The target is sporulation protein YabP from Bacillota: MYDEKREEKSPSSAKSPHILTLENRHQLRATGVSNVDSFDEQTVVVYTSLGQLVVRGEELQIEKLNVETGELTLTGTVASMTYVGDEKRGRPLSRLFR

The starting binder is a nanobody: QVQLVESGGGLVQPGGSLRLSCAASGFTFSDYSMNWYRQVPGQGLEWVTSIRDDGRTRYADSVKGRFTVSRDNPKSTVSLQMNSLKPEDTGVYYCMASRRGSLGGNHWGQGTQVTVSS

Modelled complex:
């Protein structure tokens, strides 16, 4: 019921928890990913069910992204992962992946 | 006026080959890493290969040994030679340019369809 006010409109999906799994600071797997805002080799910005996630590091590469299942795989050397609010929306890159 | 235009897609039988090309304009090509991604029906977006501005290449495990990426900086083009194609290689292939420290400066093409089918 509460979810109907969010951007999520997929009734076929079970509500997916947002989980991050980081192996050896080199492979980050994420669930609950709804979109990608932007990325380069040092910064990956994605929208999740719990807010905007900023991943910083070196040689970062998004290897897989499936917005239908909410799954993302990222490789590289991960230095930090930070959640930020989304009151300043407007970055348009995410349209390419829907 | 940044543009990336992919070409060379088509229908090919399993075991066949295709060569994709991406022509770039509107930015300093030699400063960018060039990337190939593919959108697979029902499976989302998948990284295929990258070639850095310094010429170093990286490949997804699923394409190593079959695909070769190259760039021609004077012509502002990146190419993808795809050999021994399989049905699972079917998808829309996108060229993408990225540069370190240019968040929000990712440039994407409109894609070219590759279909591997009997």
């Amino acid at each position: 019921m509460y979810d109907e006010k969010r951007e999520e409109k997929s009734p076929s999906s079970a509500k997916s928890p947002h989980i991050l799994t980081l192996e050896n600071r080199h492979q980050l797997r994420a669930t609950g990913v709804s979109n990608v805002d932007s990325f380069d080799e040092q910064t990956v910005v994605v929208y999740t069910s719990l807010g905007q996630l900023v991943v910083r590091g070196e040689e970062l590469q998004i290897e897989k992204l499936n917005v239908e299942t909410g799954e993302l795989t990222l490789t590289g050397t991960v230095a930090s992962m930070t959640y930020v609010g989304d009151e300043k929306r407007g970055r348009p890159l995410s349209r390419l992946f829907r | 006026q940044v543009q990336l235009v992919e070409s060379g897609g088509g229908l090919v039988q399993p075991g066949g080959s295709l060569r994709l090309s991406c022509a770039a304009s509107g930015f300093t090509f030699s400063d960018y890493s060039m990337n190939w991604y593919r959108q697979v029906p029902g499976q989302g977006l998948e990284w295929v290969t990258s070639i850095r501005d310094d010429g170093r290449t990286r490949y997804a495990d699923s394409v190593k040994g079959r695909f070769t990426v190259s760039r021609d900086n004077p012509k502002s083009t990146v190419s993808l030679q795809m050999n021994s194609l399989k049905p699972e290689d079917t998808g829309v292939y996108y060229c993408m340019a990225s540069r370190r420290g240019s968040l929000g400066g990712n440039h994407w093409g409109q894609g070219t369809q590759v279909t591997v089918s009997s």

The site consists largely of target strands, with aromatic Phe39 among acidic residues such as Asp40, Glu41, Glu58 and Glu59. The nanobody's framework pairs backbone to backbone with target Glu63 and Leu65, while its third binding loop, CDR3, lies against target Phe39 and Asp40.

Numbering runs sequentially along each chain, not by an antibody scheme, and from here on residues are the nanobody's unless marked as the target's. Every structure and every change in binding is a computational prediction, unconfirmed by measurement.

Problem: Which direction does binding move with R99T and R100K in CDR3?

Solution: Predicted binding stays about flat. Both positions only graze target Asp40 before and after, so there seems little to gain or lose. The starting sequence remains the working design.

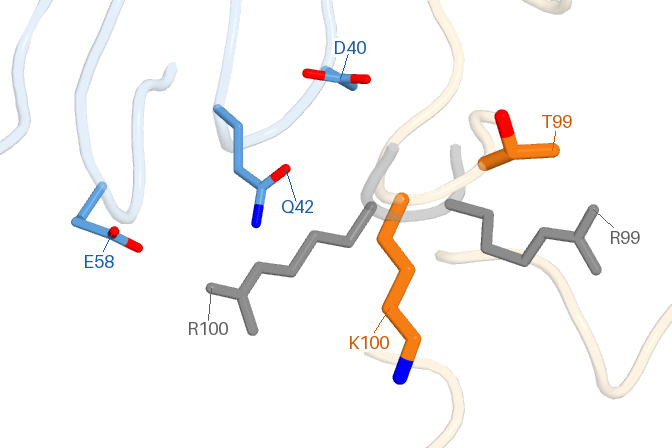
R99T and R100K with target Asp40, Gln42 and Glu58; close-ups show old side chains in gray, new ones in orange and target residues in blue. In every panel, a dashed line is a polar contact in that particular model; the description keeps to bonds found in a majority of the models.

Problem: Could N35E in CDR1 and S50A in CDR2 cost the binder some of its grip?

Solution: Yes, the predicted grip loosens greatly. Asn35 and Ser50 sit at the fringe of target Gln61, and the variant cannot be placed reliably. An added acid may suit this acidic surface poorly, but the two replacements cannot be judged separately.

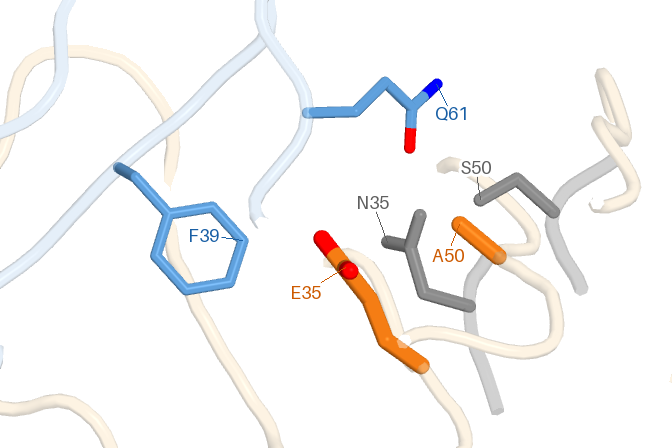
N35E and S50A with target Phe39 and Gln61.

Problem: Is G101E in CDR3 a gain or a loss for binding?

Solution: Seemingly neither; the prediction is a wash. The Gly101 backbone hydrogen-bonds to target Asp40, which glutamate only brushes. That bond appears dispensable here.

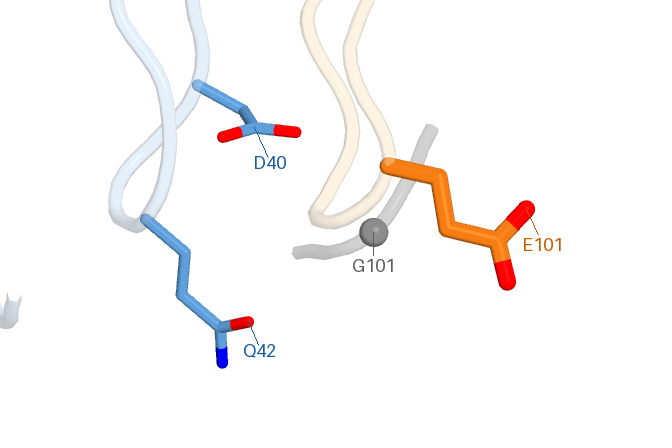
G101E with target Asp40 and Gln42.

Problem: True or false: with L103P in CDR3, the binder no longer binds as well as the working design.

Solution: False; it is predicted to bind better. Leu103 rests against target Ser38, Phe39 and Thr43. Proline keeps these contacts, adds target Asp40 and gains a backbone-to-backbone hydrogen bond with target Phe39. Its ring restricts the backbone and may hold the loop in a shape suited to that bond. L103P enters the working design.

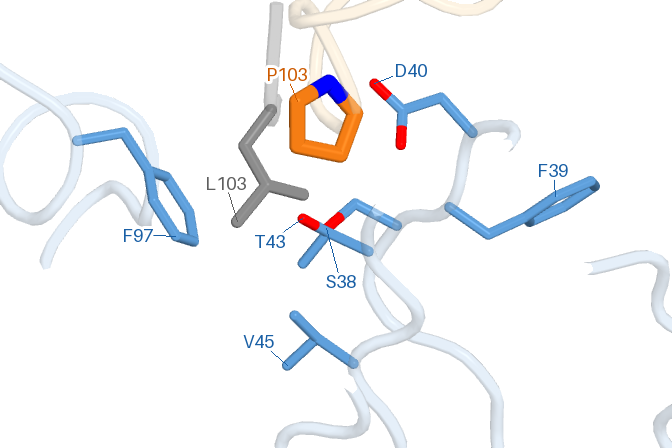
L103P with target Ser38, Phe39, Asp40 and Thr43.

Problem: Do S33H in CDR1 and N106K in CDR3 strengthen binding?

Solution: No, computed binding gets far weaker. Ser33 hardly reaches target Glu41, while Asn106 hydrogen-bonds to the backbone of target Phe39. Lysine may be unable to reproduce the short amide's bond, but without a trustworthy model of the variant the cause stays open.

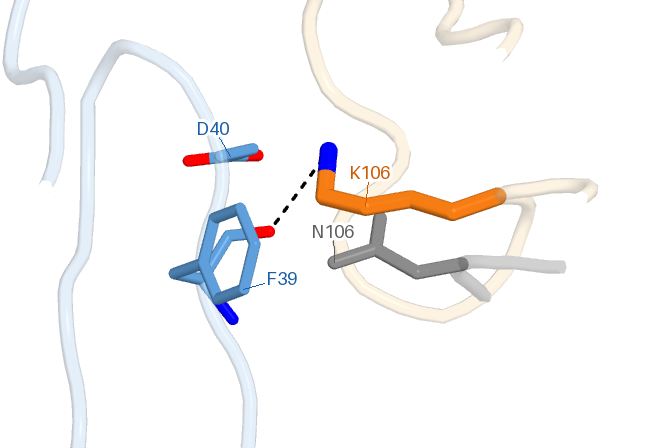
N106K with target Phe39 and Asp40.

Problem: Does R58N in CDR2, together with P103I, represent an improvement?

Solution: No, a large predicted regression. Position 58 loses only faint contacts. Ile103 trades proline's packing and backbone bond for contact with target Val45. The binder shifts, and despite new packing elsewhere, Ser102 and Asn106 lose their hydrogen bonds to target Asp40 and Phe39. CDR3 seems to have slipped from its seat.

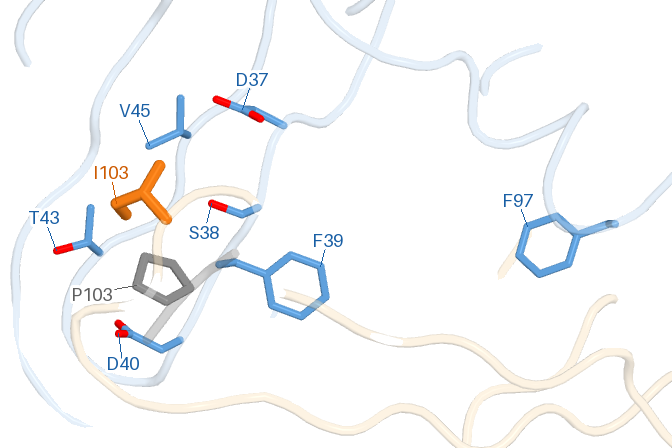
P103I with target Ser38, Phe39, Asp40, Thr43 and Val45.

Problem: Which way does binding move with S33R in CDR1 and S102H in CDR3?

Solution: Upward, by prediction. Where serine scarcely reaches, the long, positive Arg33 lies against target Glu41 and forms a salt bridge. His102 keeps serine's backbone bond to target Asp40. The bridge is a plausible reason, though neither replacement is tested alone. Both join the working design, in which Arg58 and Arg100 now also form salt bridges with target Glu59 and Glu58, respectively.

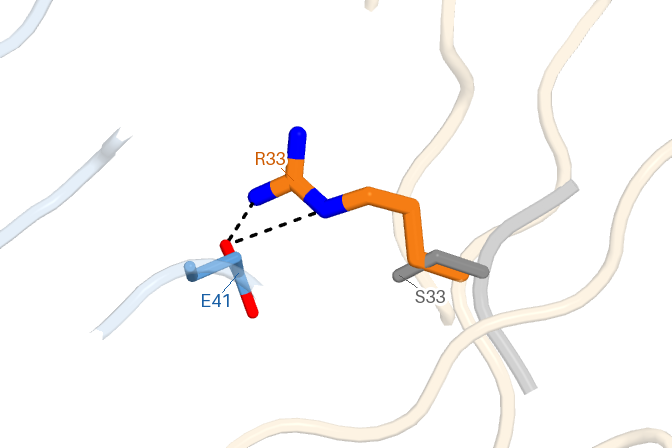
S33R with target Glu41.

Problem: Could R58K and P103M loosen the binder's grip?

Solution: Yes, the modelled grip loosens sharply. Lys58 loses the bridge to target Glu59. Met103 covers proline's patch and reaches target Val45, but lacks the backbone bond to target Phe39, which framework Trp108 also leaves. Broader packing apparently cannot make up for these losses.

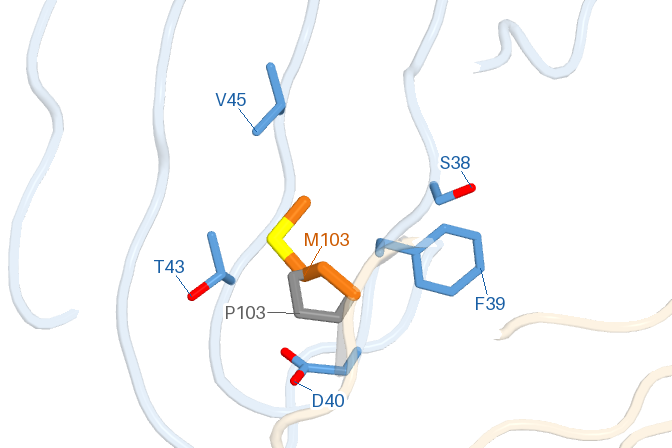
P103M with target Ser38, Phe39, Asp40, Thr43 and Val45.

Problem: Would you call R58K with P103I a gain or a loss?

Solution: Seemingly a heavy loss, as computed. Lys58 again drops the bridge to target Glu59. Ile103 nestles against target Ser38, Phe39, Thr43 and Val45 without proline's backbone bond, suggesting that loop shape matters more here than hydrophobic bulk.

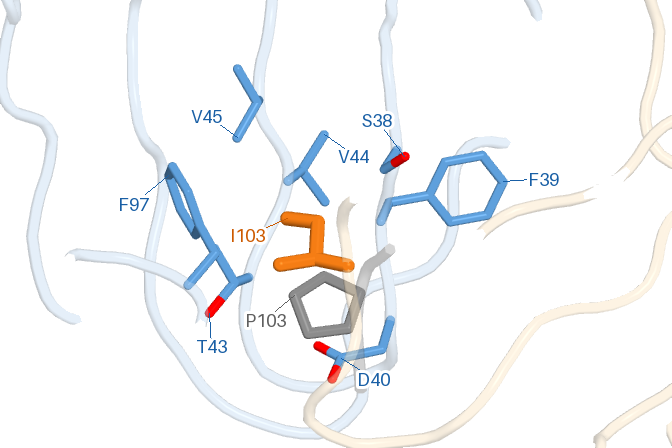
P103I with target Ser38, Phe39, Thr43 and Val45.

Problem: True or false: R33A with G101L binds less well than the working design.

Solution: True, it is expected to bind far less well. Alanine cannot keep arginine's bridge to target Glu41, and Leu101 loses the backbone bond to target Asp40. The binder moves, and although Arg52 picks up target Glu41, Arg100 loses its bridge and Pro103 its backbone bond. Either replacement could start this disruption.

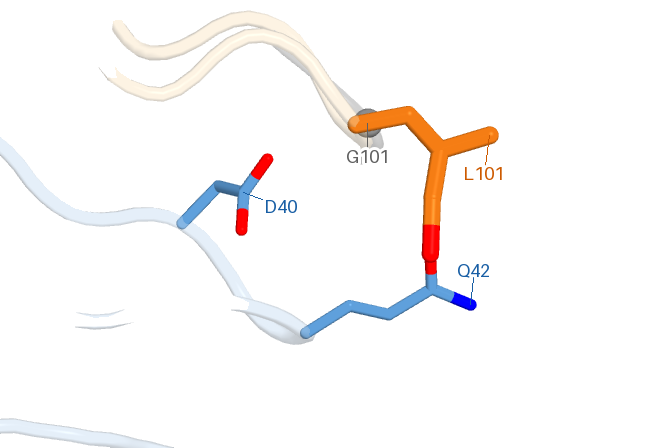
G101L with target Asp40 and Gln42.

Problem: Does R100N strengthen binding to the target?

Solution: No, predicted binding gets weaker. Arg100 leans on target Gln42 and pairs with target Glu58, whereas asparagine turns to target Glu41, packing against it and hydrogen-bonding to it. Neutral hydrogen bonds seem a poor substitute for positive charge among these acids.

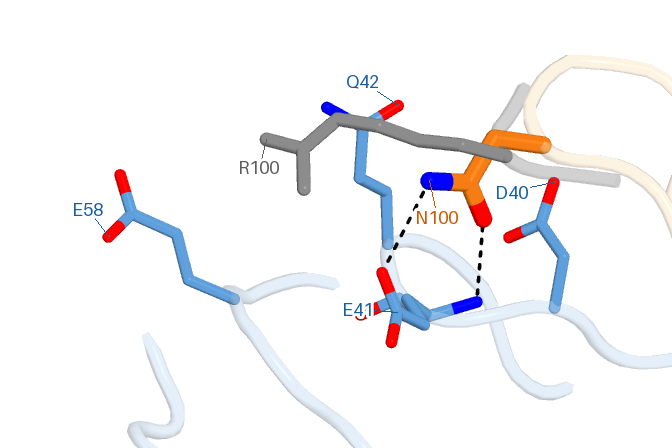
R100N with target Glu41, Gln42 and Glu58.

Problem: Is the design with R100K and N106S an improvement?

Solution: No, a severe computed regression. The variant has no dependable placement, so the fate of Arg100's bridge and Asn106's bond to target Phe39 is unknown. R100K is tolerated in an earlier design, which casts suspicion, without proof, on shortening Asn106.

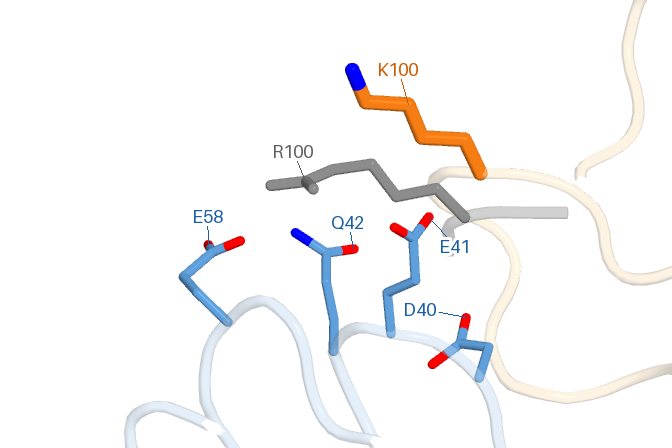
R100K, with the variant laid onto the earlier design's pose, and target Asp40, Glu41, Gln42 and Glu58.

Problem: Where does binding go with R58M and R100K?

Solution: Nowhere much; the prediction stays level. Met58 gives up the bridge to target Glu59, and Lys100 gives up the one to target Glu58 while staying against target Gln42. Neither bridge appears essential, and a long, positive side chain may be enough at position 100. The working design is unchanged.

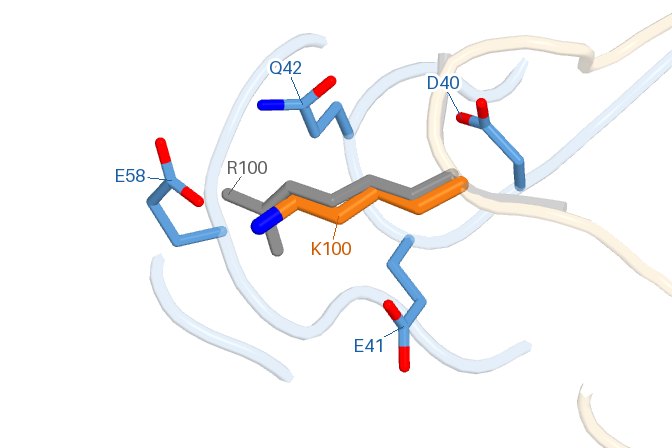
R100K with target Asp40, Glu41, Gln42 and Glu58.

Problem: Could R99Y and P103R cost the binder some grip?

Solution: Yes, a great deal of its predicted grip. Position 99 still only skims target Asp40, but Arg103 loses proline's packing and backbone bond, retaining just a faint touch on target Ser38. Arg100's contacts and Trp108's hold on target Phe39 also go, consistent with a loop that depends on proline.

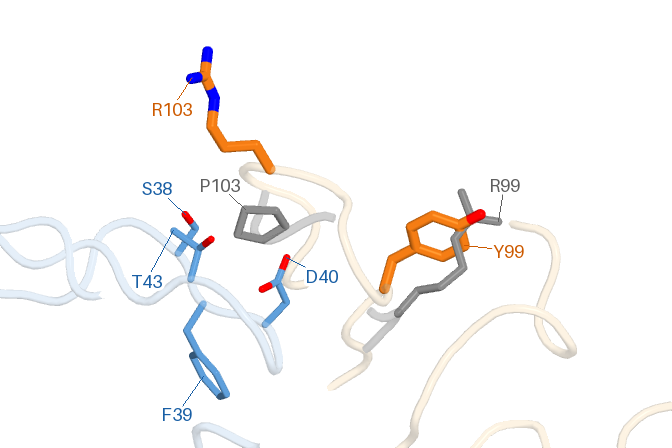
R99Y and P103R with target Ser38, Phe39, Asp40 and Thr43.

Problem: In your view, are D53E in CDR2 and S98Q in CDR3 a gain or a loss?

Solution: Seemingly a gain, as modelled. Neither original residue makes lasting contact with the target. The longer Gln98 reaches target Asp40 and Glu41 and hydrogen-bonds to the latter. Glu53 brings a like charge near that same glutamate, normally a penalty, so glutamine is the likelier contributor, though it is not tested alone. Both enter the working design.

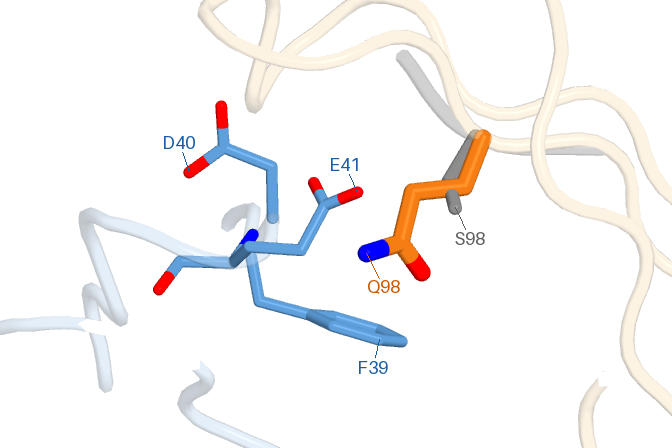
S98Q with target Phe39, Asp40 and Glu41.

Problem: True or false: with R100I, the binder falls short of the working design.

Solution: True, it is predicted to bind far less well. Isoleucine exchanges the bridge to target Glu58 for packing against target Glu41, which loses its packing with Arg33 and its hydrogen bond with Gln98. An uncharged, branched hydrocarbon probably disturbs this polar cluster.

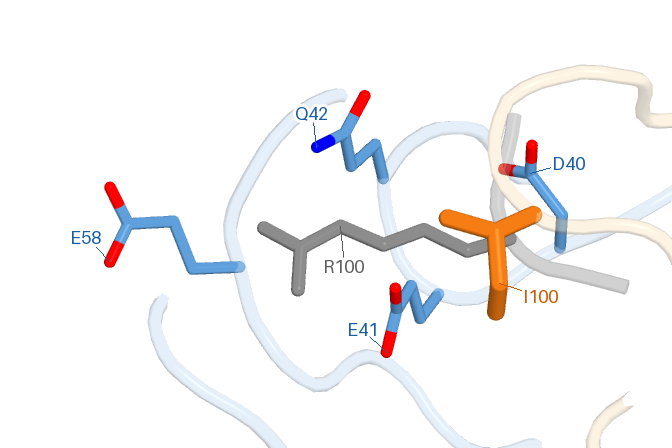
R100I with target Asp40, Glu41, Gln42 and Glu58.

Problem: Does R99L strengthen binding?

Solution: No, computed binding stays about the same. Arginine grazes target Asp40 and Glu41, and leucine only the former, so this side chain seems to contribute little. The working design keeps Arg99.

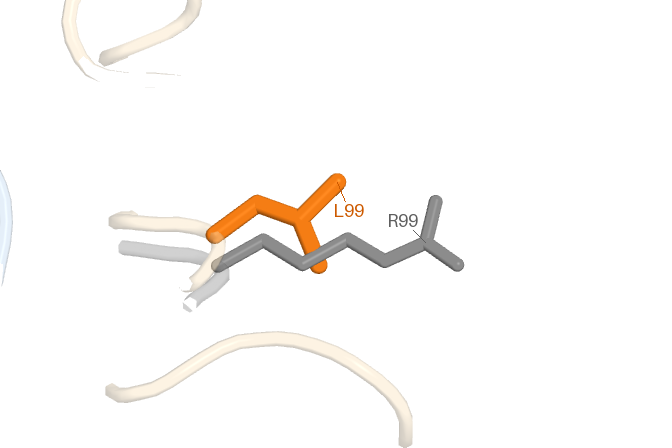
R99L, with no target residue close enough to be drawn.

Problem: Does H102R represent an improvement in binding?

Solution: No, a large predicted regression. The backbone bond to target Asp40 survives, so the local contact does not explain it. Elsewhere, Arg33 loses its packing and bridge with target Glu41, which suggests an indirect effect.

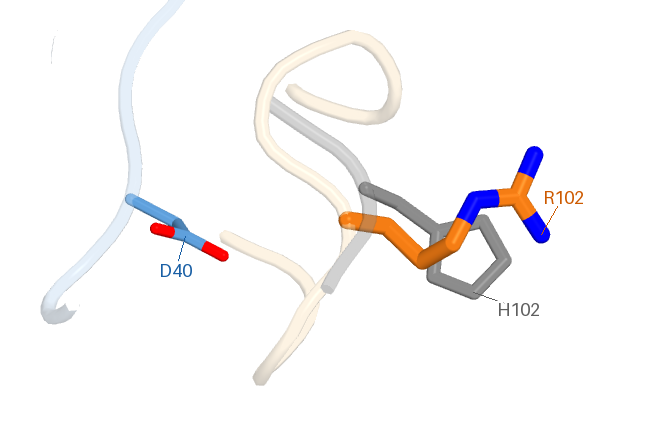
H102R with target Asp40.

Problem: Which direction does binding move with R33K and P103I?

Solution: Steeply downward, by prediction. Lys33 keeps the charge but not arginine's bridges to target Glu41 and Glu59. Ile103 loses proline's backbone bond and merely brushes target Ser38 and Thr43. The binder shifts, and Gln98 and His102 lose their hydrogen bonds. Both replacements may contribute.

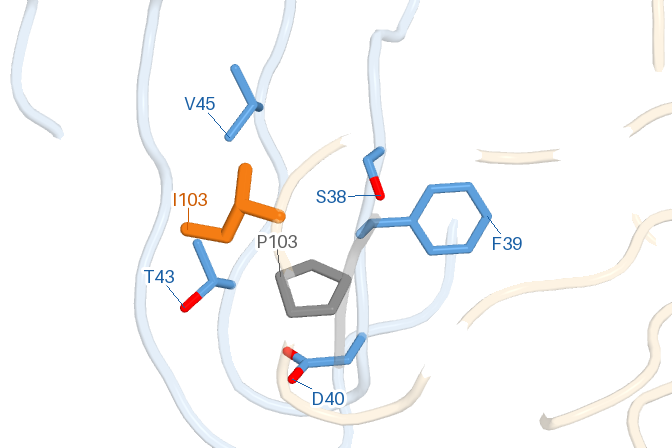
P103I with target Ser38, Phe39, Asp40 and Thr43.

The best design carries S33R, D53E, S98Q, S102H and L103P, has a confidently modelled interface, and is predicted to bind far better than the start: QVQLVESGGGLVQPGGSLRLSCAASGFTFSDYRMNWYRQVPGQGLEWVTSIREDGRTRYADSVKGRFTVSRDNPKSTVSLQMNSLKPEDTGVYYCMAQRRGHPGGNHWGQGTQVTVSS

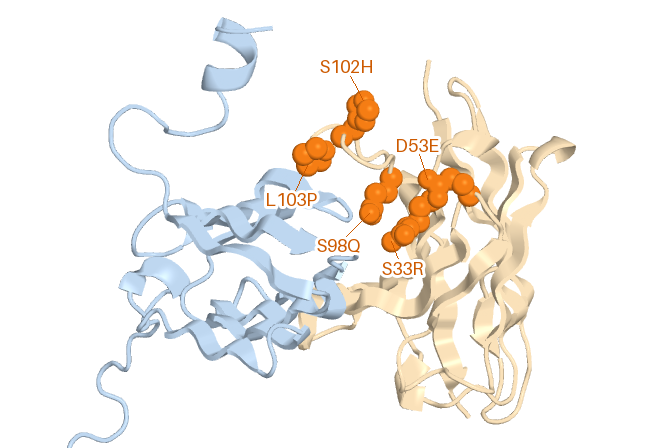
The final complex, with the target in pale blue, the binder in pale orange and the side chains that differ from the start as orange spheres.

Against this target, the predictions favor backbone pairing surrounded by long, positive or polar side chains. In the framework, Leu45 and Trp47 pair with target Leu65 and Glu63, and Tyr37 hydrogen-bonds to target Gln61 and Ile62. Met96 and Trp108 cover target Phe39. None of these positions is varied, so their importance is inferred from the structure alone.

Around target Phe39 and Asp40, the predictions favor rigid proline at 103, the amide of Asn106, and the backbone bonds of Gly101 and His102. Facing the target's glutamates, they favor arginine at 33, glutamine at 98 and a positive side chain at 100. Position 99 tolerates threonine or leucine, and position 58 can do without its salt bridge.

The predictions argue against a neutral residue at 100 and against arginine at 102. On the less certain evidence of paired replacements, they also discourage replacing Pro103, Arg33 or Asn106, and combining an acid at 35 with alanine at 50.